The starting design is a nanobody modelled against a PapB/FocB family fimbrial expression transcriptional regulator from Shewanella. All structures and changes in binding described here are predictions, not measurements.

Target sequence: MTNPRQMNYLLPGGESEKRFELLLSRTKIRSEAVIGALREIYVNGLPQDRAAARFGLDKSNLSRDMSKLEEVAATVEAIKEIDYCHLSERKILRVPVPQINPIPVK

Starting nanobody: QVQLVESGGGLVQPGGSLRLSCAASGFTIRYSIMTWVRQAPGKGPEWIATIISEYLIDYDDSTKGRFTISRDNAKNTLYLQMTSLKPEDTALYYCAKLNYYSDDFSISSIAYRGPGTQVTVSS

Backbone model:
């Protein structure tokens, strides 16, 4: 409950542009320098200290903004967990396996 | 070296449509906070819309539903599609690159702007 594992929902260097932009849209971060630094960290894998230096940002302020984005990611994962449990319950109860017959070759 | 050049303005009748373009050079529009602003003669600047990404677009209430901001990242070009134009939309329209975006738009947030393109809505 406490702690460091919750801060690992984002994958530095492993986030797509699209996922990064969606998560960002749910924060209040609106500085071009901060957005640029966060993109370099999460999409392109630049280490935090180098991103802070490149964009002229204070490291502890950048770290707080990273935590804001991680909070959004954590919320997304919590929602997906609820949705997965709901769908799994429905599948267990009654969805027949679809049969796919070959369609005649055109 | 940063340059913004608007085009597509002109004279249009009430109820008409117009698409403005803003060609950007010297920076990558995809990674920028871009905005449209208009200014009628003798009036202060009026914010229209800002785009940060496909998922983060904000509009002023007065033009919401009639005006659409978009961009083509491959062409490095920002657009404003205007529909249902009214005489009060007559103004000089310019695009701008912002350092920062806030709910309380201020021209001090503009890093660069273009010279603008005139839109005149008249019978």
């Amino acid at each position: 409950m406490t702690n460091p594992r919750q801060m690992n929902y984002l994958l530095p260097g492993g986030e797509s542009e699209k996922r990064f932009e969606l998560l960002l849209s749910r924060t209040k971060i609106r500085s071009e320098a901060v957005i640029g630094a966060l993109r370099e960290i999460y999409v392109n894998g630049l280490p935090q200290d180098r991103a802070a230096a490149r964009f002229g940002l204070d490291k502890s302020n950048l770290s707080r903004d990273m935590s804001k984005l991680e909070e959004v990611a954590a919320t997304v994962e919590a929602i997906k967990e609820i949705d997965y449990c709901h769908l799994s319950e429905r599948k267990i109860l009654r969805v027949p396996v679809p049969q796919i017959n070959p369609i005649p070759v055109k | 070296q940063v340059q913004l050049v608007e085009s597509g303005g002109g004279l249009v009748q009430p109820g008409g449509s117009l698409r403005l373009s803003c060609a950007a050079s010297g920076f990558t529009i995809r990674y920028s906070i871009m905005t449209w602003v208009r200014q009628a003669p003798g009036k202060g600047p009026e914010w229209i819309a800002t785009i940060i990404s496909e998922y983060l677009i904000d509009y002023d209430d007065s033009t919401k539903g009639r005006f659409t901001i978009s961009r083509d990242n491959a062409k490095n070009t920002l657009y404003l599609q205007m529909t249902s134009l009214k005489p009060e939309d007559t103004a000089l329209y310019y695009c701008a690159k912002l350092n920062y975006y806030s709910d309380d738009f201020s021209i001090s947030s503009i890093a660069y702007r273009g010279p603008g393109t005139q839109v005149t809505v008249s019978s």

Numbering is sequential along each chain, with no antibody scheme applied. In CDR1, binder Arg30, Tyr31 and Ile33 rest against target Glu17, Arg39 and Glu32, respectively. CDR2 lies along a target helix: binder Ser53 meets target Glu21, Tyr55 covers Lys18, Glu21 and Leu22, and Leu56 reaches Ser25 and the loop residue Arg30. In CDR3, binder Lys97 forms a salt bridge with target Glu32, Asn99 shares a backbone hydrogen bond with that glutamate, and Tyr101 lies against target Arg30 and bonds to it backbone to backbone.

## Design 1

Ser53→Thr leaves the ranking about the same, so the starting design remains the current lead. Both side chains sit against target Glu21, and the extra methyl seems tolerated. Binder Arg30 also comes near the like-charged target Arg39, with no evident net cost.

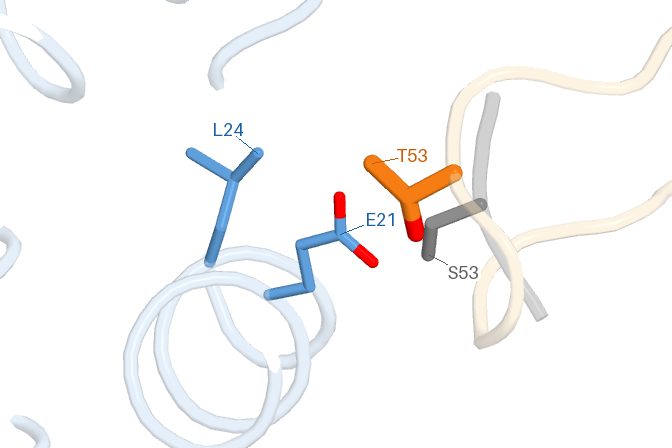
Ser53→Thr beside target Glu21 and Leu24, with the old side chain gray, the new one orange and target residues blue. Only one of the repeated predictions is pictured each time, with dashes for its possible hydrogen bonds; the text follows the consensus of the predictions, so the two can differ.

## Design 2

Leu98→Glu ranks far worse than the current lead. The CDR3 leucine only grazes target Glu32, and the mutant cannot be placed reliably. A carboxylate near that acid may be repelled, or the loop may need leucine for its own packing.

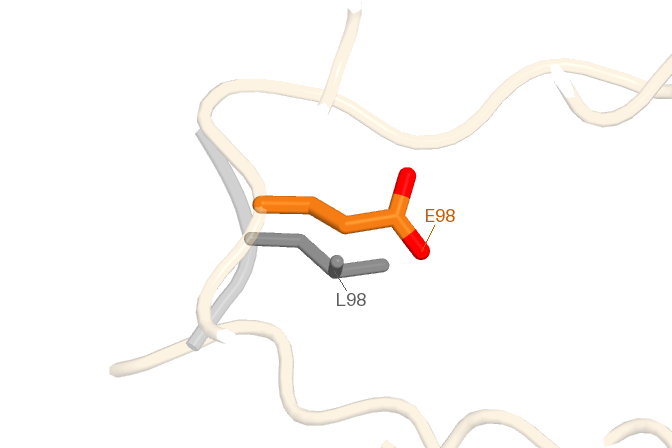
Leu98→Glu, with no target residue near enough to draw.

## Design 3

With Ile33→His/Ser53→Tyr/Tyr100→Leu, the modelled interface deteriorates sharply. In the current lead, Ile33 meets target Glu32, Ser53 meets target Glu21, and Tyr100 brushes target Arg30 and Ser31. No clear binding mode remains. The new rings may crowd the interface, but the three effects cannot be separated.

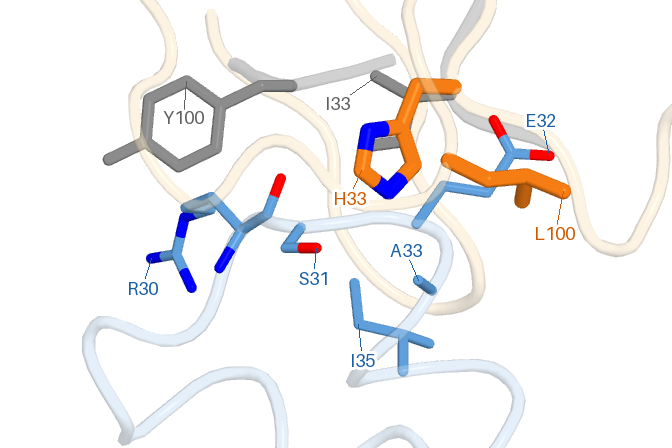
Ile33→His/Tyr100→Leu laid onto the current lead's pose, near target Arg30, Ser31 and Glu32.

## Design 4

Asp58→Glu underperforms in silico. This CDR2 aspartate has no stable target contact, yet lengthening it by one methylene leaves the nanobody's placement uncertain. The contacts do not explain the loss.

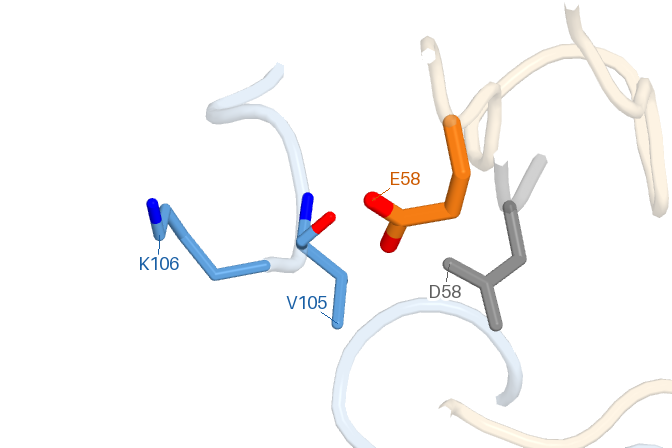
Asp58→Glu with target Val105 and Lys106.

## Design 5

Ile33→Thr/Leu56→Pro/Tyr100→Phe is predicted to weaken binding greatly. The mutations alter the side chains resting on target Glu32 (Ile33) and on target Ser25 and Arg30 (Leu56), and remove the hydroxyl of the lightly engaged Tyr100. The complex is poorly defined. Proline may distort CDR2, though it is not tested alone.

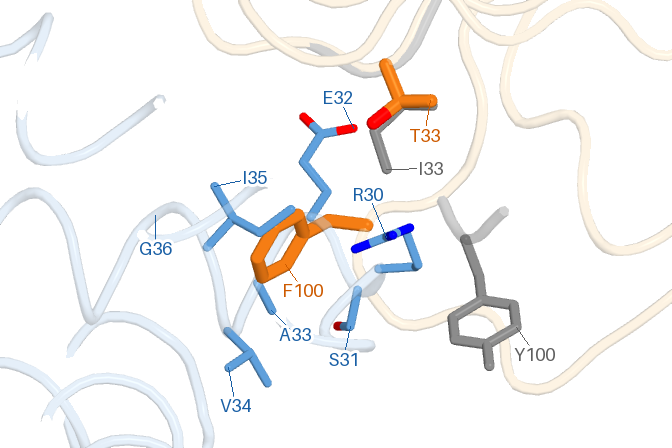
Ile33→Thr/Tyr100→Phe overlaid on the current lead's pose, along target Arg30 to Gly36.

## Design 6

Lys97→Asn ranks far worse. The lysine pairs with target Glu32, whereas the short, neutral asparagine cannot form a salt bridge and yields no dependable pose. This suggests that the charge pair helps anchor CDR3.

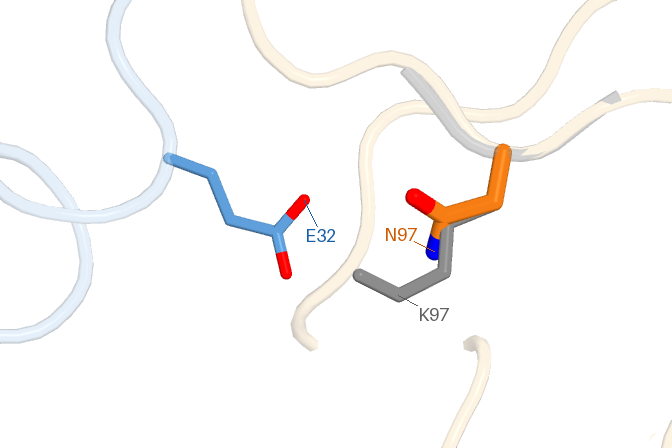
Lys97→Asn placed on the current lead's pose, with target Glu32.

## Design 7

Ile33→Arg/Ile52→Arg/Ser53→Asp underperforms badly in silico. Originally, Ile33 contacts target Glu32, Ile52 skims target Arg30 and Ile35, and Ser53 contacts target Glu21. The mutant finds no settled orientation. Repulsion is one possible cause, since position 52 brings an arginine near an arginine and position 53 an acid near an acid.

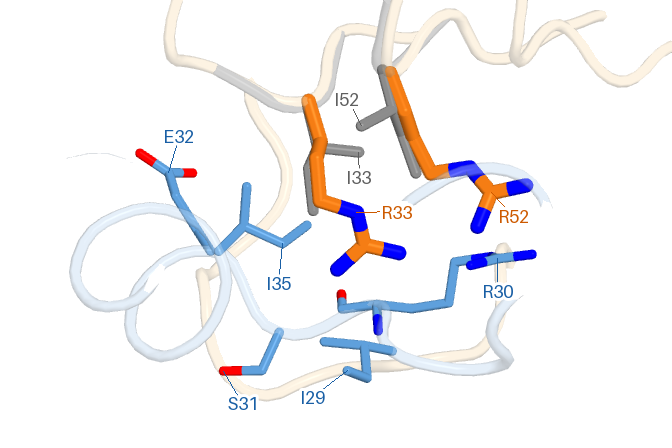
Ile33→Arg/Ile52→Arg superimposed on the current lead's pose, near target Arg30, Glu32 and Ile35.

## Design 8

Tyr55→Ser makes the modelled interface deteriorate severely. The tyrosine spans target Lys18, Glu21 and Leu22, where leucine and the carbon stems of the charged residues offer a surface suited to a ring. Serine is probably too small to cover it, and the docking becomes uncertain.

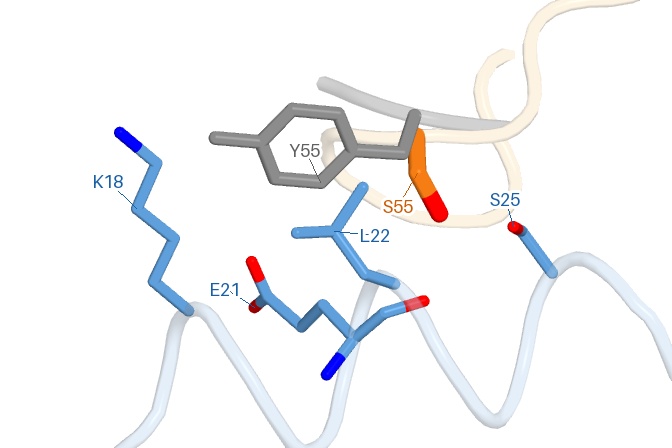
Tyr55→Ser laid onto the current lead's pose, facing target Lys18, Glu21, Leu22 and Ser25.

## Design 9

Leu56→Asn is predicted to weaken binding. Leucine lies against target Ser25 and Arg30, while the asparagine model is too uncertain to assign contacts. As the two are similar in size, the loss of nonpolar surface is a plausible cause.

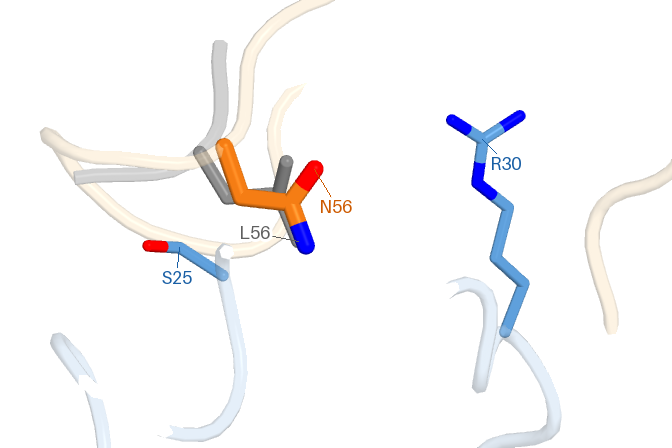
Leu56→Asn beside target Ser25 and Arg30.

## Design 10

Leu56→Met/Leu98→Ile/Tyr100→Pro ranks far worse. Of the original residues, Leu56 rests on target Ser25 and Arg30, while the other two only skim the target's Arg30 to Glu32 stretch. No trustworthy pose emerges. Both leucine replacements stay hydrophobic, making proline the most drastic change, but this design alone cannot assign blame.

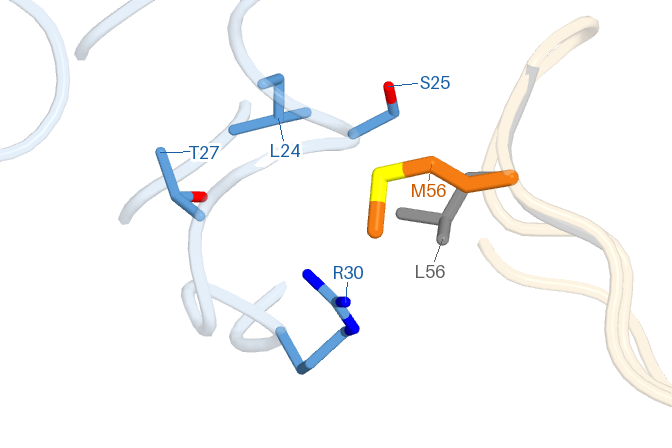
Leu56→Met overlaid on the current lead's pose, near target Leu24, Ser25, Thr27 and Arg30.

## Design 11

Tyr100→Pro alone underperforms by a wide margin in silico. The tyrosine makes only glancing contact with target Arg30 and Ser31, so the loss of a defined pose may stem from the backbone: proline restricts loop shape and lacks an amide hydrogen. This mutation could be enough to account for design 10.

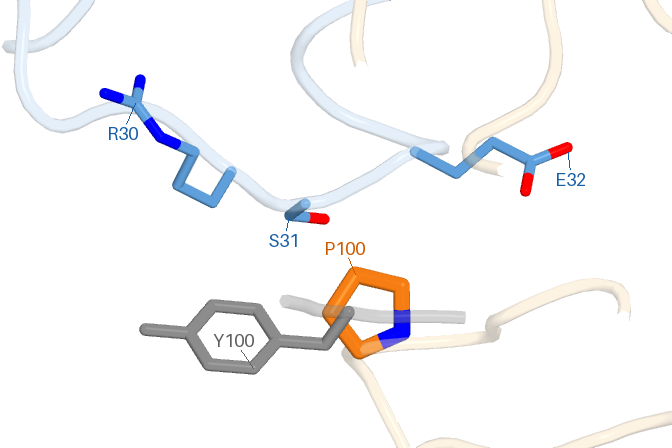
Tyr100→Pro placed on the current lead's pose, by target Arg30, Ser31 and Glu32.

## Design 12

With Asn99→Glu, the modelled interface improves, and this design becomes the current lead. Both residues make the same backbone hydrogen bond with target Glu32, so that contact does not explain the gain. Glu99 is carried forward.

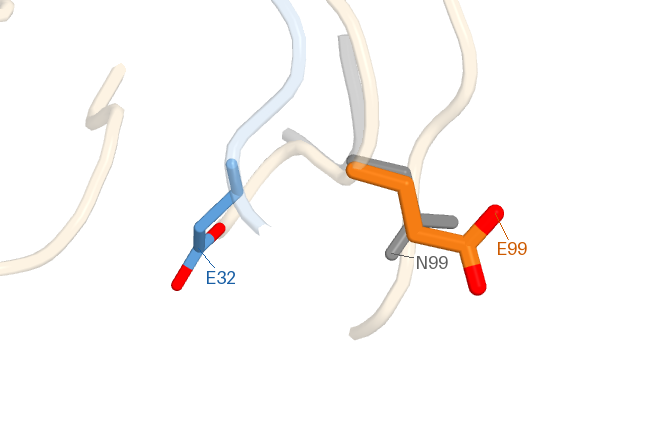
Asn99→Glu beside target Glu32.

## Design 13

Lys97→Gln/Tyr100→Arg/Tyr101→Phe ranks far worse than the current lead. In that lead, Lys97 pairs with target Glu32, Tyr100 lies against target Arg30 and Ser31, and Tyr101 contacts target Arg30 and bonds to its backbone. The mutant has no convincing placement. Losing the salt bridge would fit design 6, although either tyrosine mutation may contribute.

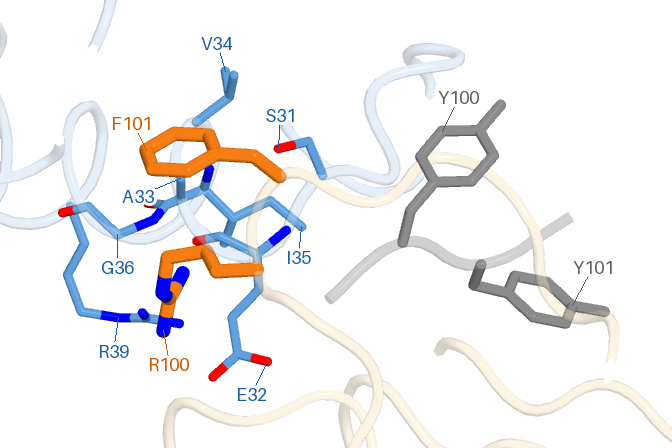
Tyr100→Arg/Tyr101→Phe superimposed on the current lead's pose, with target Ser31 to Gly36 and Arg39.

## Design 14

Tyr31→Val/Ser32→Arg/Leu98→Ile is predicted to weaken binding substantially. Binder Tyr31 leans on target Arg39, while Ser32 and Leu98 hardly reach target Glu32. The mutant's position is unresolved. Removing the ring or adding a bulky arginine could unsettle CDR1, but no mutation is isolated.

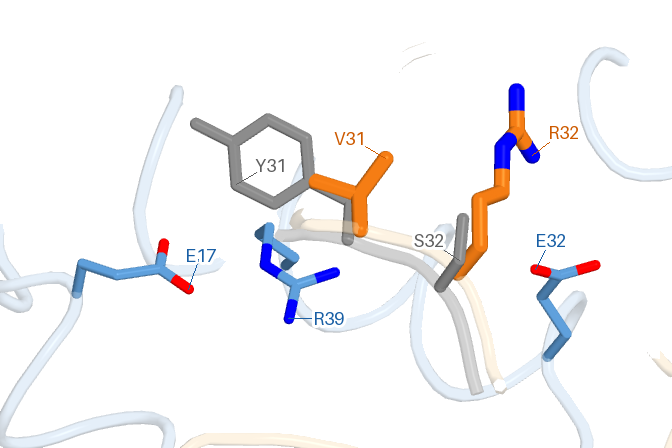
Tyr31→Val/Ser32→Arg with target Glu17, Glu32 and Arg39.

## Design 15

Ile33→Asn/Ser102→Ala/Ile107→Val far outperforms the current lead in silico and replaces it, with all three mutations carried forward. Where Ile33 rests on target Glu32, Asn33 hydrogen-bonds to the backbone of target Arg30, a polar partner suited to an amide. Position 102 goes from no stable contact to brushing target Arg30, Ser31 and Glu32. Position 107 has no stable contact before or after.

The pose also shifts. Binder Ile52 settles against target Arg30 and Ile35, the backbone bond to target Glu32 passes from Glu99 to Tyr100, and Tyr100 gives up its packing against target Arg30 and Ser31. The Asn33 bond is an attractive explanation, but the gain belongs to the three mutations together.

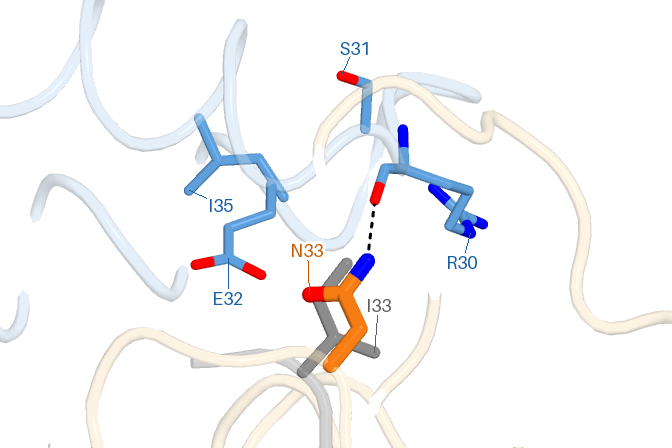
Ile33→Asn among target Arg30, Ser31, Glu32 and Ile35.

## Design 16

With Ser53→Ala/Tyr55→Ile/Phe105→Val, the modelled interface deteriorates steeply. In the current lead, Ser53 and Tyr55 lie on the target helix around Glu21, and Phe105 rests on target Arg30. All three side chains shrink, and no reliable complex results. Losing two aromatic surfaces is a likely cause, in line with design 8, though the individual effects are unknown.

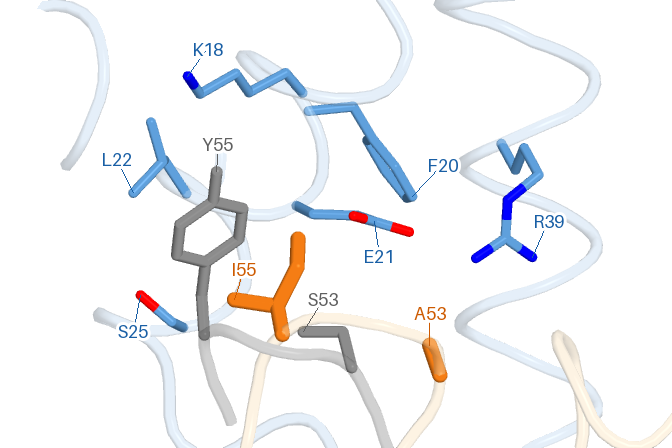
Ser53→Ala/Tyr55→Ile laid onto the current lead's pose, near target Lys18, Glu21, Leu22 and Ser25.

## Final design

The best overall is design 15, which carries Ile33→Asn/Asn99→Glu/Ser102→Ala/Ile107→Val. It ranks far better than the start, and its interface is predicted with moderate confidence.

Final nanobody: QVQLVESGGGLVQPGGSLRLSCAASGFTIRYSNMTWVRQAPGKGPEWIATIISEYLIDYDDSTKGRFTISRDNAKNTLYLQMTSLKPEDTALYYCAKLEYYADDFSVSSIAYRGPGTQVTVSS

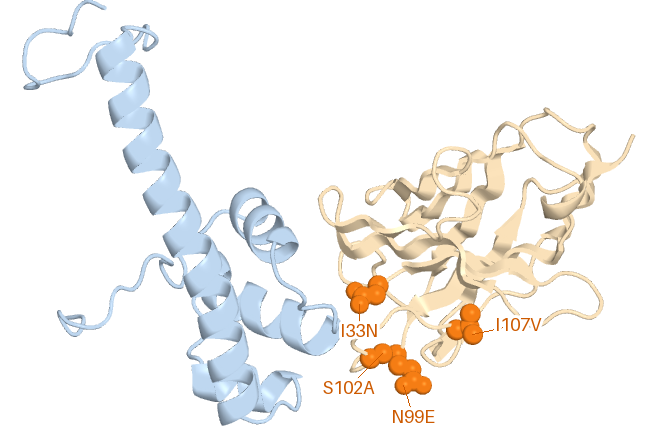
The whole final complex, with the target pale blue, the binder pale orange and side chains that differ from the start as orange spheres.

## What the target wants

Along the target helix from Glu17 to Ser25, the predictions favor a broad aromatic side chain at binder position 55, a nonpolar leucine at 56 and a small residue, serine or threonine, at 53. In the final model, binder Arg30 forms salt bridges with target Glu17 and Glu21, and Tyr31 stays against target Arg39. Binder Glu54 lies near the like-charged target Glu21, an untested liability.

Around target Arg30 and Glu32, they favor a positive lysine at binder position 97, glutamate over asparagine at 99, and Asn33 in combination with Ala102 and Val107. Binder Ile52 and Phe105 supply nonpolar surface for target Arg30. Binder Tyr100 makes backbone hydrogen bonds with target Ser31, Glu32 and Ala33 and reaches target Phe55, while Tyr101 covers target Ala33 and Leu57.

The predictions argue against proline at binder position 100, a small side chain at 55, asparagine at 56, loss of the charge at 97, and glutamate at 58 or 98. Those last two positions make little or no target contact in the starting model, so sparse contact does not mean that a position is free to change.